The target is CHRD, from Cytophagales, with the sequence: MNTKKWLMAMALMAAPILMVSCNDDDDSTPDDPNDTFGATLNGGQEVPPTSSTATGTYTANYNRVTRVLSYTVAYQGFTPTMGHIHSVTATTAEGNNGPVSIPFQGSLASPISGTVALSQAQQDEMYARRTYVNLHSAQFPNGEIRGNVRQTD

The starting design is a 68-residue minibinder with the sequence: DEELAAKVEKAMKAYMEEMREYVKLNLPDDPEKAEKYARKYMRQFMRNMRPYLREQEKKKKKKKKKKQ

The two are predicted to dock like this:
């Protein structure tokens, strides 16, 4: 490990006072590749709305360098049979439906968690506010609760 | 019960159609991989259906007690 080499590069420097204060723990890299996303899930956001009283929360971290999305969906009040992230062709997710973009893998017990690598199109759709999280049930096979995905950081 | 069976059949058909479309859009050039995913998703659906069915049986028994 060449810690001396990176210190030497940073020490370009002759600015002695500011070098010490923030260097290693608060290294101001120009670009943090991680962005956070979220959604509040309820029946009122379904298209058409459901009368479900179930609720949920989607949170996720996306790394723009690795293109890996890490997500968690916590929910209560119903038993889902499937869960997905969908994308729409309209300019925004609200009021519109679209096909499955990312199916949730593994257990649907709350909390649902997973990781997935995004394609360029999936990334672009997410940042463009054209994606939503949908949890389906047998009673509401097209979706019981839904939340439109938005960047939160 | 016929009503519950109809709901389950409708949910299964909707799930199968949605996942078939997903596989076509995302795995169009690999039918062996597409079938592997379809089997995985069907197993996941069946696994998640059991808790739903148990919930529906409880609700049906509770409704019968109220009507008696």
């Amino acid at each position: 490990m060449n810690t001396k080499k990176w210190l030497m590069a940073m020490a370009l420097m002759a600015a002695p006072i500011l070098m010490v204060s923030c260097n290693d723990d608060d290294d101001s890299t120009p670009d943090d590749p991680n962005d956070t996303f979220g959604a509040t899930l309820n029946g009122g956001q379904e298209v058409p709305p459901t009368s479900s009283t179930a609720t949920g929360t989607y949170t996720a971290n996306y790394n723009r360098v690795t293109r890996v999305l890490s997500y968690t969906v916590a929910y209560q009040g119903f038993t889902p049979t499937m869960g997905h992230i969908h994308s729409v062709t309209a300019t925004t997710a609200e009021g519109n439906n679209g096909p499955v973009s990312i199916p949730f893998q593994g257990s649907l017990a709350s909390p649902i968690s997973g990781t997935v690598a995004l394609s360029q199109a999936q990334q672009d759709e997410m940042y463009a506010r054209r994606t939503y999280v949908n949890l389906h049930s047998a009673q509401f096979p097209n979706g019981e609760i839904r939340g439109n995905v938005r960047q939160t950081d | 019960d016929e009503e519950l069976a109809a709901k389950v059949e409708k949910a299964m058909k909707a799930y199968m159609e949605e996942m078939r479309e997903y596989v076509k859009l995302n795995l169009p050039d690999d039918p062996e991989k597409a079938e592997k995913y379809a089997r995985k998703y069907m197993r996941q659906f069946m696994r998640n259906m059991r808790p739903y069915l148990r919930e529906q049986e409880k609700k049906k028994k509770k409704k019968k007690k109220k009507k008696q």

The site combines strands and loops of the target. The strands contribute Thr81, Met82, His84, Ser101, Pro103 and His136. The loops add Thr79, Pro80, Pro99, Val100, Phe104 to Gly106, Leu108, Ser137 to Gln139, Pro141 and Asn142, giving a surface of mixed polar and nonpolar character. All structures and outcomes described here come from computational predictions of the complex, not from measurements. Each round alters the working design, meaning the best binder so far, and is compared with it.

## Round 1: position 48

Changing asparagine 48 to serine, in the binder's second helix, is predicted to impair binding. Serine keeps a polar group but has a shorter reach. Neither the starting design nor the variant can be placed reliably on the target, so no contact explains the difference. The starting sequence remains the working design.

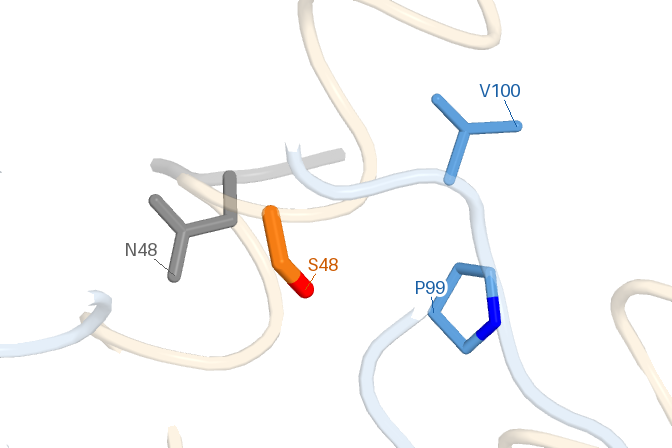
Binder asparagine 48 to serine with target Pro99 and Val100, showing the old side chain in gray, the new one in orange and the target residues in blue. Throughout, dashed lines are the polar contacts of just the one model drawn; the text goes by what most predictions agree on, which may be fewer bonds.

## Round 2: positions 10 and 11

The first helix takes two changes, lysine 10 to arginine and alanine 11 to threonine, and the modelled interaction gets stronger. The binder now adopts a well-defined position, with its Thr11 resting against target Thr81 and Ala138. Binder Arg10 keeps the positive charge of lysine and makes no consistent contact with the target.

A small, branched threonine plausibly suits these small target side chains, although arginine could contribute indirectly by favoring the helix. The effects cannot be separated, and both changes are carried forward.

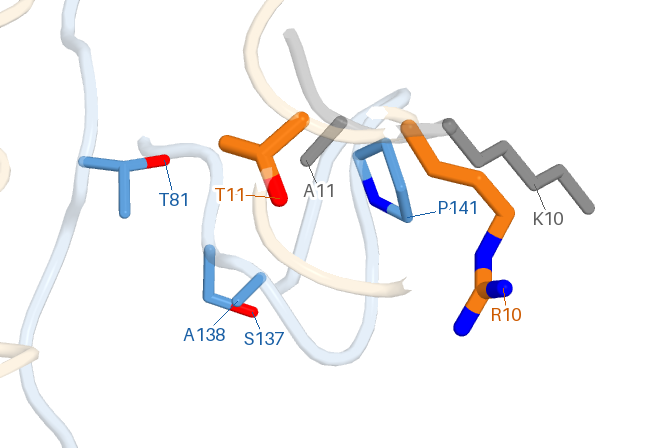
Binder lysine 10 to arginine and alanine 11 to threonine, with target Thr81, Ser137, Ala138 and Pro141.

## Round 3: position 44

Glutamine 44 to serine, in the second helix, is expected to hurt binding greatly. In the working design, Gln44 forms a hydrogen bond to the backbone of target Phe104, whereas the variant has no reliable placement. Serine is probably too short to span that distance, and the interface at this stage may depend on the link. Glutamine is kept.

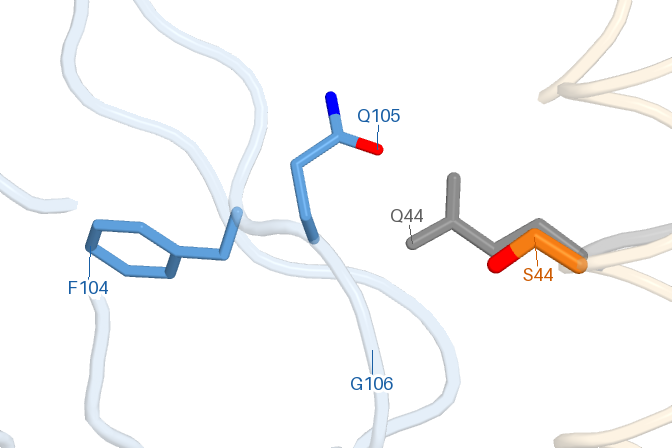
Binder glutamine 44 to serine, shown with target Phe104, Gln105 and Gly106.

## Round 4: positions 2, 11 and 18

Together, glutamate 2 to alanine, threonine 11 back to alanine and glutamate 18 to methionine are predicted to improve binding. All lie in the first helix, where position 2 has no lasting contact in either form. Binder Ala11 retains the contact with target Ala138 but gives up Thr81. Where binder Glu18 lay against target Val100, Met18 also reaches Met82 and His136. On the second helix, Asn48 now meets target Thr81 and hydrogen-bonds to its backbone.

Replacing a carboxylate with a flexible nonpolar chain may avoid the cost of burying charge beside a valine. That makes methionine a plausible contributor, though this round does not isolate it. All three changes enter the working design.

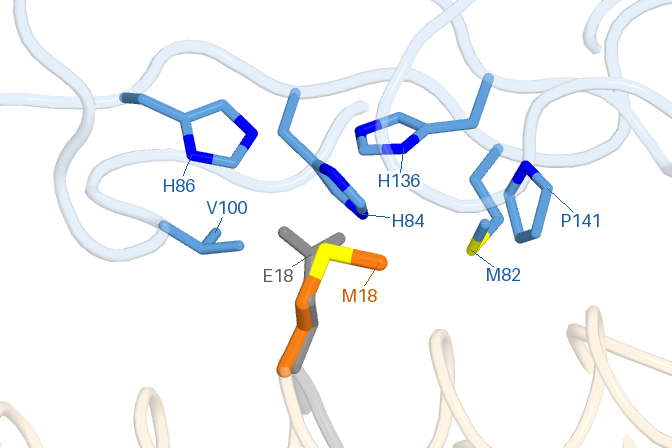
Binder glutamate 18 to methionine, with target Met82, His84, Val100, His136 and Pro141.

## Round 5: positions 14 and 52

With alanine 14 to phenylalanine and tyrosine 52 to arginine, the modelled interaction gets much weaker. Beforehand, Ala14 in the binder's first helix touches target Pro141, and Tyr52 in the second lies against target Ala138. Afterwards, the arrangement of the complex is uncertain. Phenylalanine may be too bulky beside the proline, or charged arginine may be a poor substitute for an aromatic face. Neither change is retained.

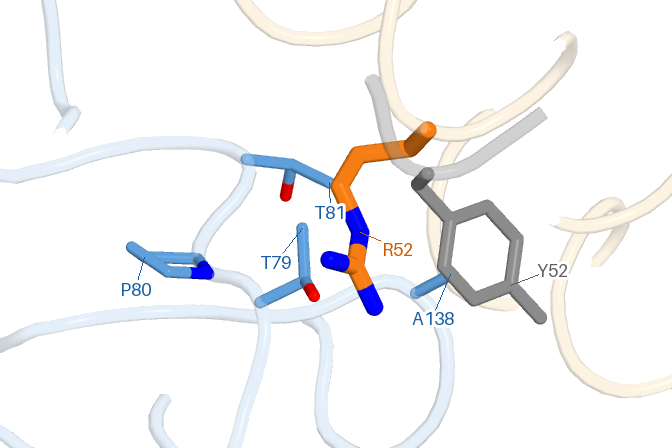
Binder tyrosine 52 to arginine, with target Thr79, Pro80, Thr81 and Ala138.

## Round 6: position 11

Alanine 11 to leucine is predicted to impair binding severely. The methyl group of binder Ala11 sits against target Ala138, and with leucine the binder no longer settles convincingly on the site. Since both alanine and threonine are accommodated here, the likely explanation is a tight space that admits only small side chains. Alanine stays.

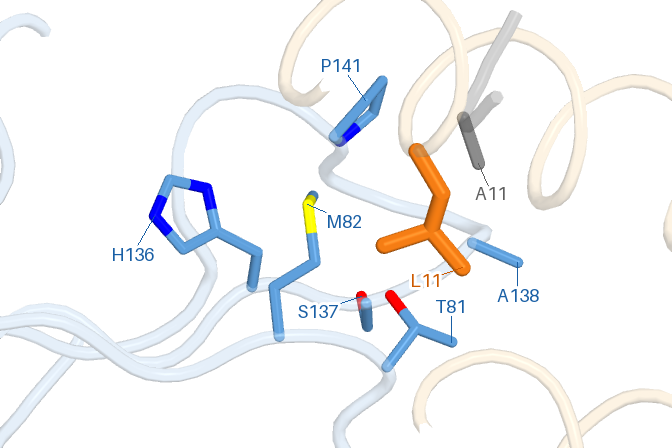
Binder alanine 11 to leucine, shown with target Thr81, His136, Ser137, Ala138 and Pro141.

## Round 7: positions 15, 44 and 57

The combination of tyrosine 15 to asparagine, glutamine 44 to threonine and glutamate 57 to methionine is expected to hurt binding substantially. In the first helix, Tyr15 leans on target Met82, which the shorter Asn15 only grazes. In the second, Gln44 by now merely brushes target Phe104 to Gly106, and Thr44 meets Met82 instead. Binder position 57 has no regular partner before or after.

The contacts also shift between helices. Binder Tyr37, Lys40 and Tyr41 gain target Pro103, Gln105 and Met82, respectively, while binder Lys7, Met19 and Tyr22 lose target Ala138, Pro103 and Ser101. Removing the aromatic ring may loosen the first helix, but the cause is not isolated. The working design is unchanged.

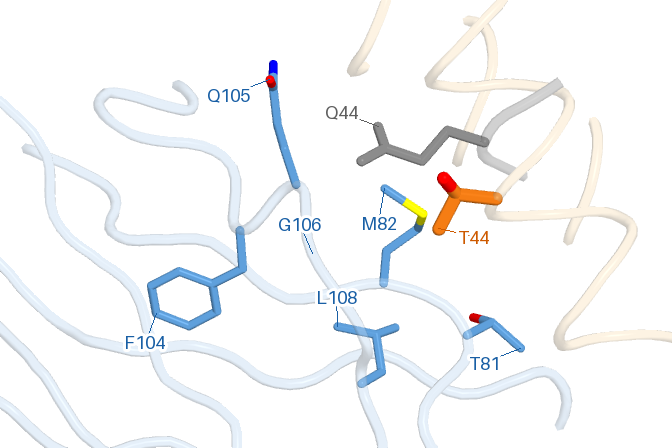
Binder glutamine 44 to threonine, with target Met82, Phe104, Gln105 and Gly106.

## Round 8: positions 11, 22 and 26

When the first helix receives alanine 11 to tyrosine, tyrosine 22 to methionine and asparagine 26 to serine, the modelled interaction becomes far weaker. In the working design, Ala11 meets target Ala138, Tyr22 covers target Val100, Ser101 and Pro103, and Asn26 skims target Val100 and Gln122. The variant cannot be positioned with confidence. Crowding at position 11 would agree with the leucine result, though loss of the broad ring at position 22 may also matter. All three changes are discarded.

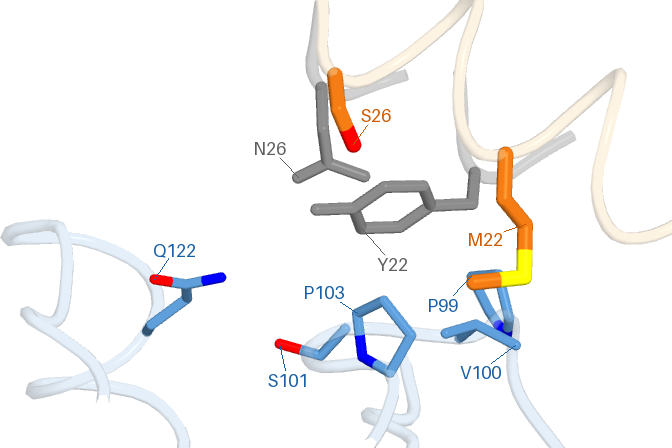
Binder tyrosine 22 to methionine and asparagine 26 to serine, with target Val100, Ser101, Pro103 and Gln122.

## Round 9: position 14

Alanine 14 to valine is expected to help binding. Both side chains contact target Pro141 from the first helix, and valine's extra methyl groups probably fit more fully against the nonpolar ring. The predicted gain comes even though binder Met18 loses its contact with target Met82. Modest growth thus appears to suit this position, while the much larger phenylalanine may overshoot, although it was tried only alongside another change. Val14 joins the working design.

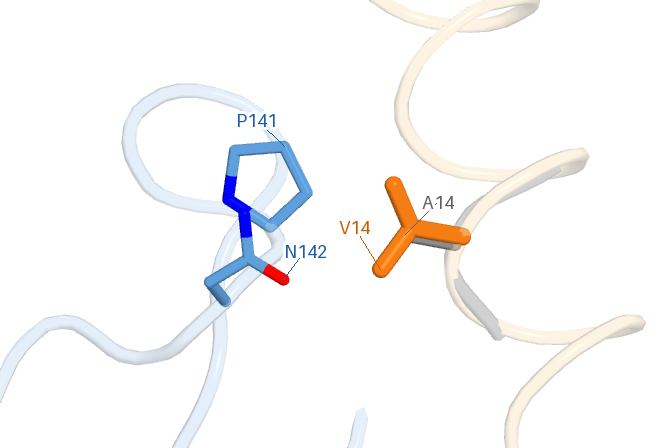
Binder alanine 14 to valine, shown with target Pro141 and Asn142.

## Round 10: position 48

Changing asparagine 48 to glutamine makes the modelled interaction much weaker. Binder Asn48 lies against target Thr81 and Leu108 and hydrogen-bonds to the Thr81 backbone, while the variant yields no dependable arrangement. Glutamine carries the same amide one methylene farther out, which suggests that length matters here. The shorter serine also fared worse in round 1, albeit in a different background. Asparagine is retained.

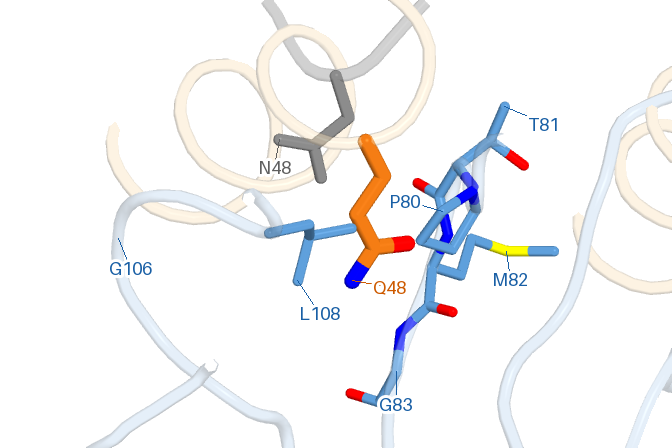
Binder asparagine 48 to glutamine, with target Pro80, Thr81, Met82 and Leu108.

## Round 11: position 41

Tyrosine 41 to tryptophan, in the second helix, is predicted to improve binding. Binder Tyr41 has no persistent contact, whereas Trp41 reaches target Met82. The larger indole ring probably offers a good surface for methionine's polarizable, sulfur-containing side chain.

Elsewhere, binder Tyr15 gains contact with target Thr81 and His136, including a hydrogen bond to Thr81. Binder Met19 and Tyr22 lose target Pro103 and Ser101, respectively, and binder Asn48 loses its hydrogen bond to the Thr81 backbone. The benefit may therefore reflect a resettling of the interface as well as the new ring. Trp41 is carried forward.

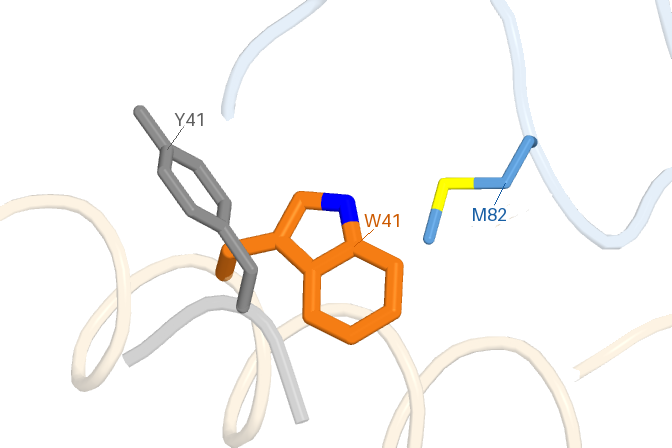
Binder tyrosine 41 to tryptophan, shown with target Met82.

## Round 12: position 15

A change of tyrosine 15 to arginine is expected to hurt binding badly. Binder Tyr15 nestles among target Thr81, Met82, His136 and Pro141, with hydrogen bonds to Thr81 and the backbone of Ser137. With arginine, the binder's position becomes uncertain. Arginine can donate hydrogen bonds, but its flexible, charged chain presumably cannot replace a rigid ring that fills space and positions a hydroxyl. Tyrosine remains.

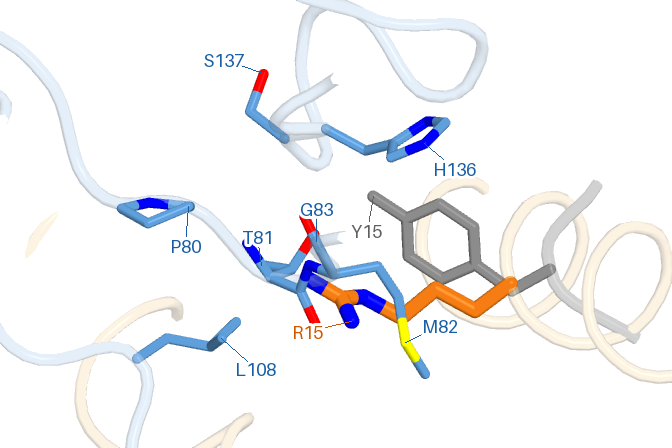
Binder tyrosine 15 to arginine, with target Thr81, Met82, His136 and Ser137.

## Round 13: positions 26 and 37

Pairing asparagine 26 to leucine with tyrosine 37 to threonine sharply weakens the modelled interaction. Asn26 in the first helix makes only glancing contact with target Val100, while Tyr37 in the second rests on target Pro103. No trustworthy placement emerges for the variant. Aromatic rings pair well with proline, so losing the tyrosine is a plausible cause, but an effect of leucine on the binder's own fold cannot be excluded. Both changes are dropped.

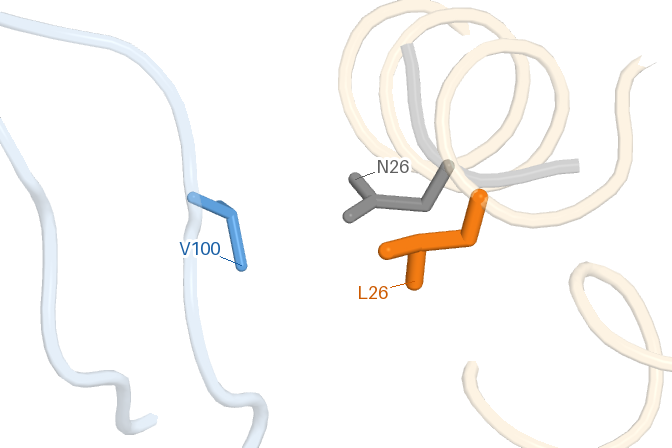
Binder asparagine 26 to leucine, shown with target Val100.

## Round 14: positions 7, 21 and 44

Lysine 7 to phenylalanine, glutamate 21 to threonine and glutamine 44 to tyrosine are jointly predicted to impair binding greatly. Binder Lys7 runs along target Ala138 and Gln139 and hydrogen-bonds to the latter. Binder Glu21 contacts target Pro99, and Gln44 lightly touches the target's Phe104 loop. The variant has no clear position on the site.

Phenylalanine cannot make lysine's hydrogen bond, threonine shortens the reach toward the proline, and tyrosine may crowd the loop. Any of these could contribute, and none is adopted.

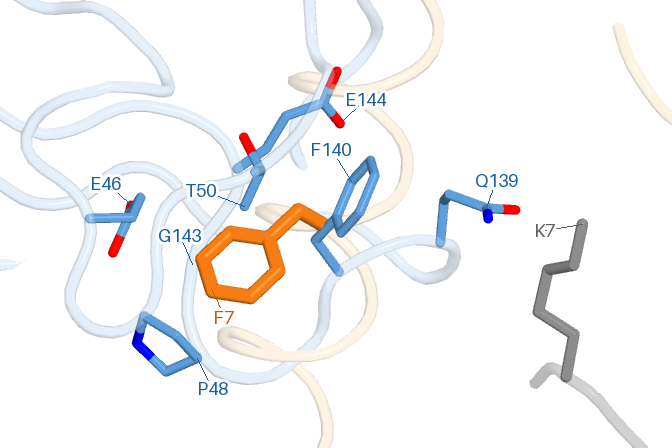
Binder lysine 7 to phenylalanine, with target Glu46, Gln139, Phe140 and Glu144.

## Round 15: position 45

On changing phenylalanine 45 to leucine, the modelled interaction gets far weaker. Binder Phe45, a helical turn from Trp41, also presses against target Met82, and the leucine variant cannot be located reliably on the target. Because leucine is nonpolar too, the result suggests that the ring's size or flat shape matters beyond hydrophobicity alone. Phenylalanine is kept.

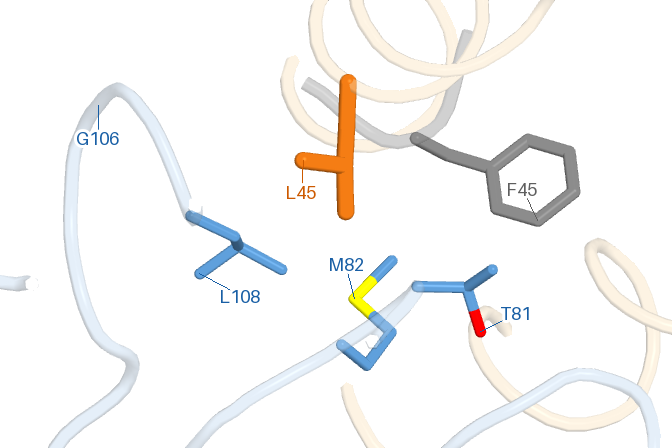
Binder phenylalanine 45 to leucine, with target Thr81, Met82, Gly106 and Leu108.

## Round 16: positions 22, 37 and 44

Made together, tyrosine 22 to histidine, tyrosine 37 to glutamine and glutamine 44 to methionine are expected to hurt binding severely. The binder's Tyr22 and Tyr37 approach target Pro103 from different helices, with Tyr22 also covering target Val100, while Gln44 remains at the fringe of the target's Phe104 loop. The variant's placement is unresolved. Smaller polar residues may remove useful cover from the proline, but neither tyrosine has been changed alone, and methionine may share responsibility. The working design stands.

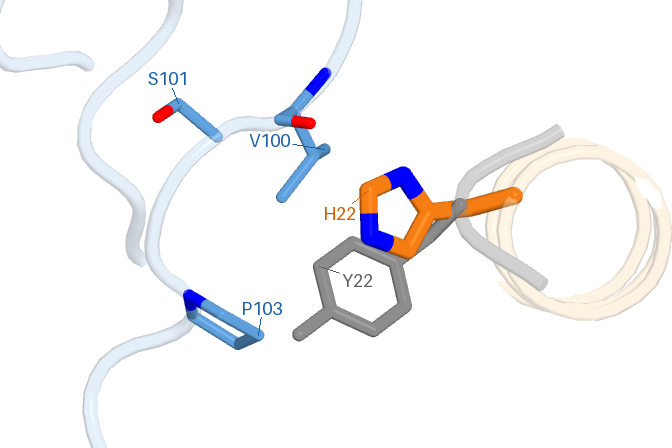
Binder tyrosine 22 to histidine, shown with target Val100, Ser101 and Pro103.

## Round 17: position 18

Methionine 18 to leucine is predicted to impair binding heavily. Met18, in the first helix, lies against target His136, and with leucine the complex loses its defined arrangement. The two side chains are similar in size and both nonpolar, so shape is the likelier explanation: unbranched methionine may bend into a space that forked leucine cannot. Its sulfur may also interact favorably with the histidine ring. Methionine stays.

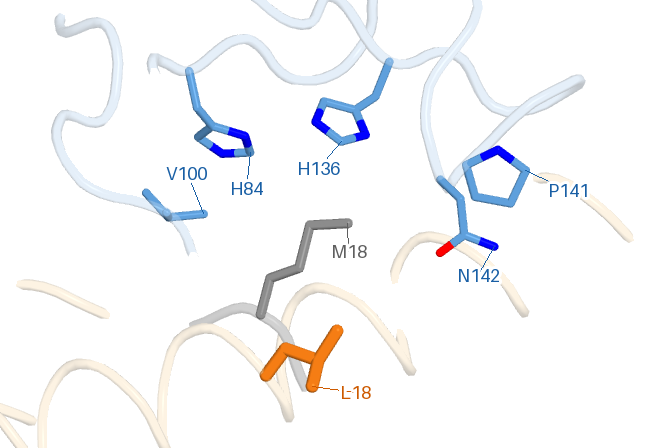
Binder methionine 18 to leucine, with target His84, Val100, His136 and Pro141.

The best design overall is the working design from round 11: DAELAAKVERAMKVYMEMMREYVKLNLPDDPEKAEKYARKWMRQFMRNMRPYLREQEKKKKKKKKKKQ

It differs from the start by glutamate 2 to alanine, lysine 10 to arginine, alanine 14 to valine, glutamate 18 to methionine and tyrosine 41 to tryptophan. Its modelled interaction is far stronger than that of the starting design, and its interface is predicted with confidence.

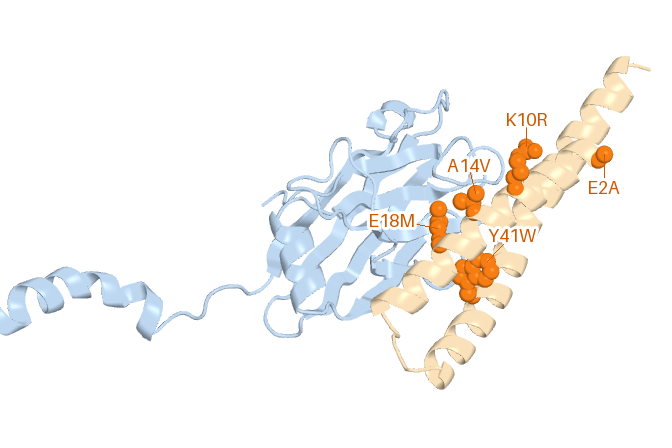
The whole final complex, with the target in pale blue, the binder in pale orange and the side chains that differ from the start as orange spheres.

Against this target, the predictions favor two helices that present aromatic and other nonpolar side chains around target Thr81, Met82, His136 and Pro141. Single changes give the clearest support for binder Tyr15, with its ring and hydrogen-bonding hydroxyl, and for large aromatics at positions 41 and 45 against target Met82. They also favor a flexible methionine at binder position 18, a compact valine at 14, a small residue at 11, asparagine at 48, and glutamine over serine at 44.

Support is less direct for binder Tyr22 and Tyr37 around target Pro103, binder Tyr52 beside target Thr79, Thr81 and Ala138, and the hydrogen bond from binder Lys7 to target Gln139, since these were altered only in combinations. The predictions argue against adding bulk at position 11, putting charge in place of Tyr15 or trading interface rings for smaller side chains. Even conservative changes at positions 18, 45 and 48 are strongly disfavored, which suggests that this site needs the shape of each side chain matched as closely as its chemistry.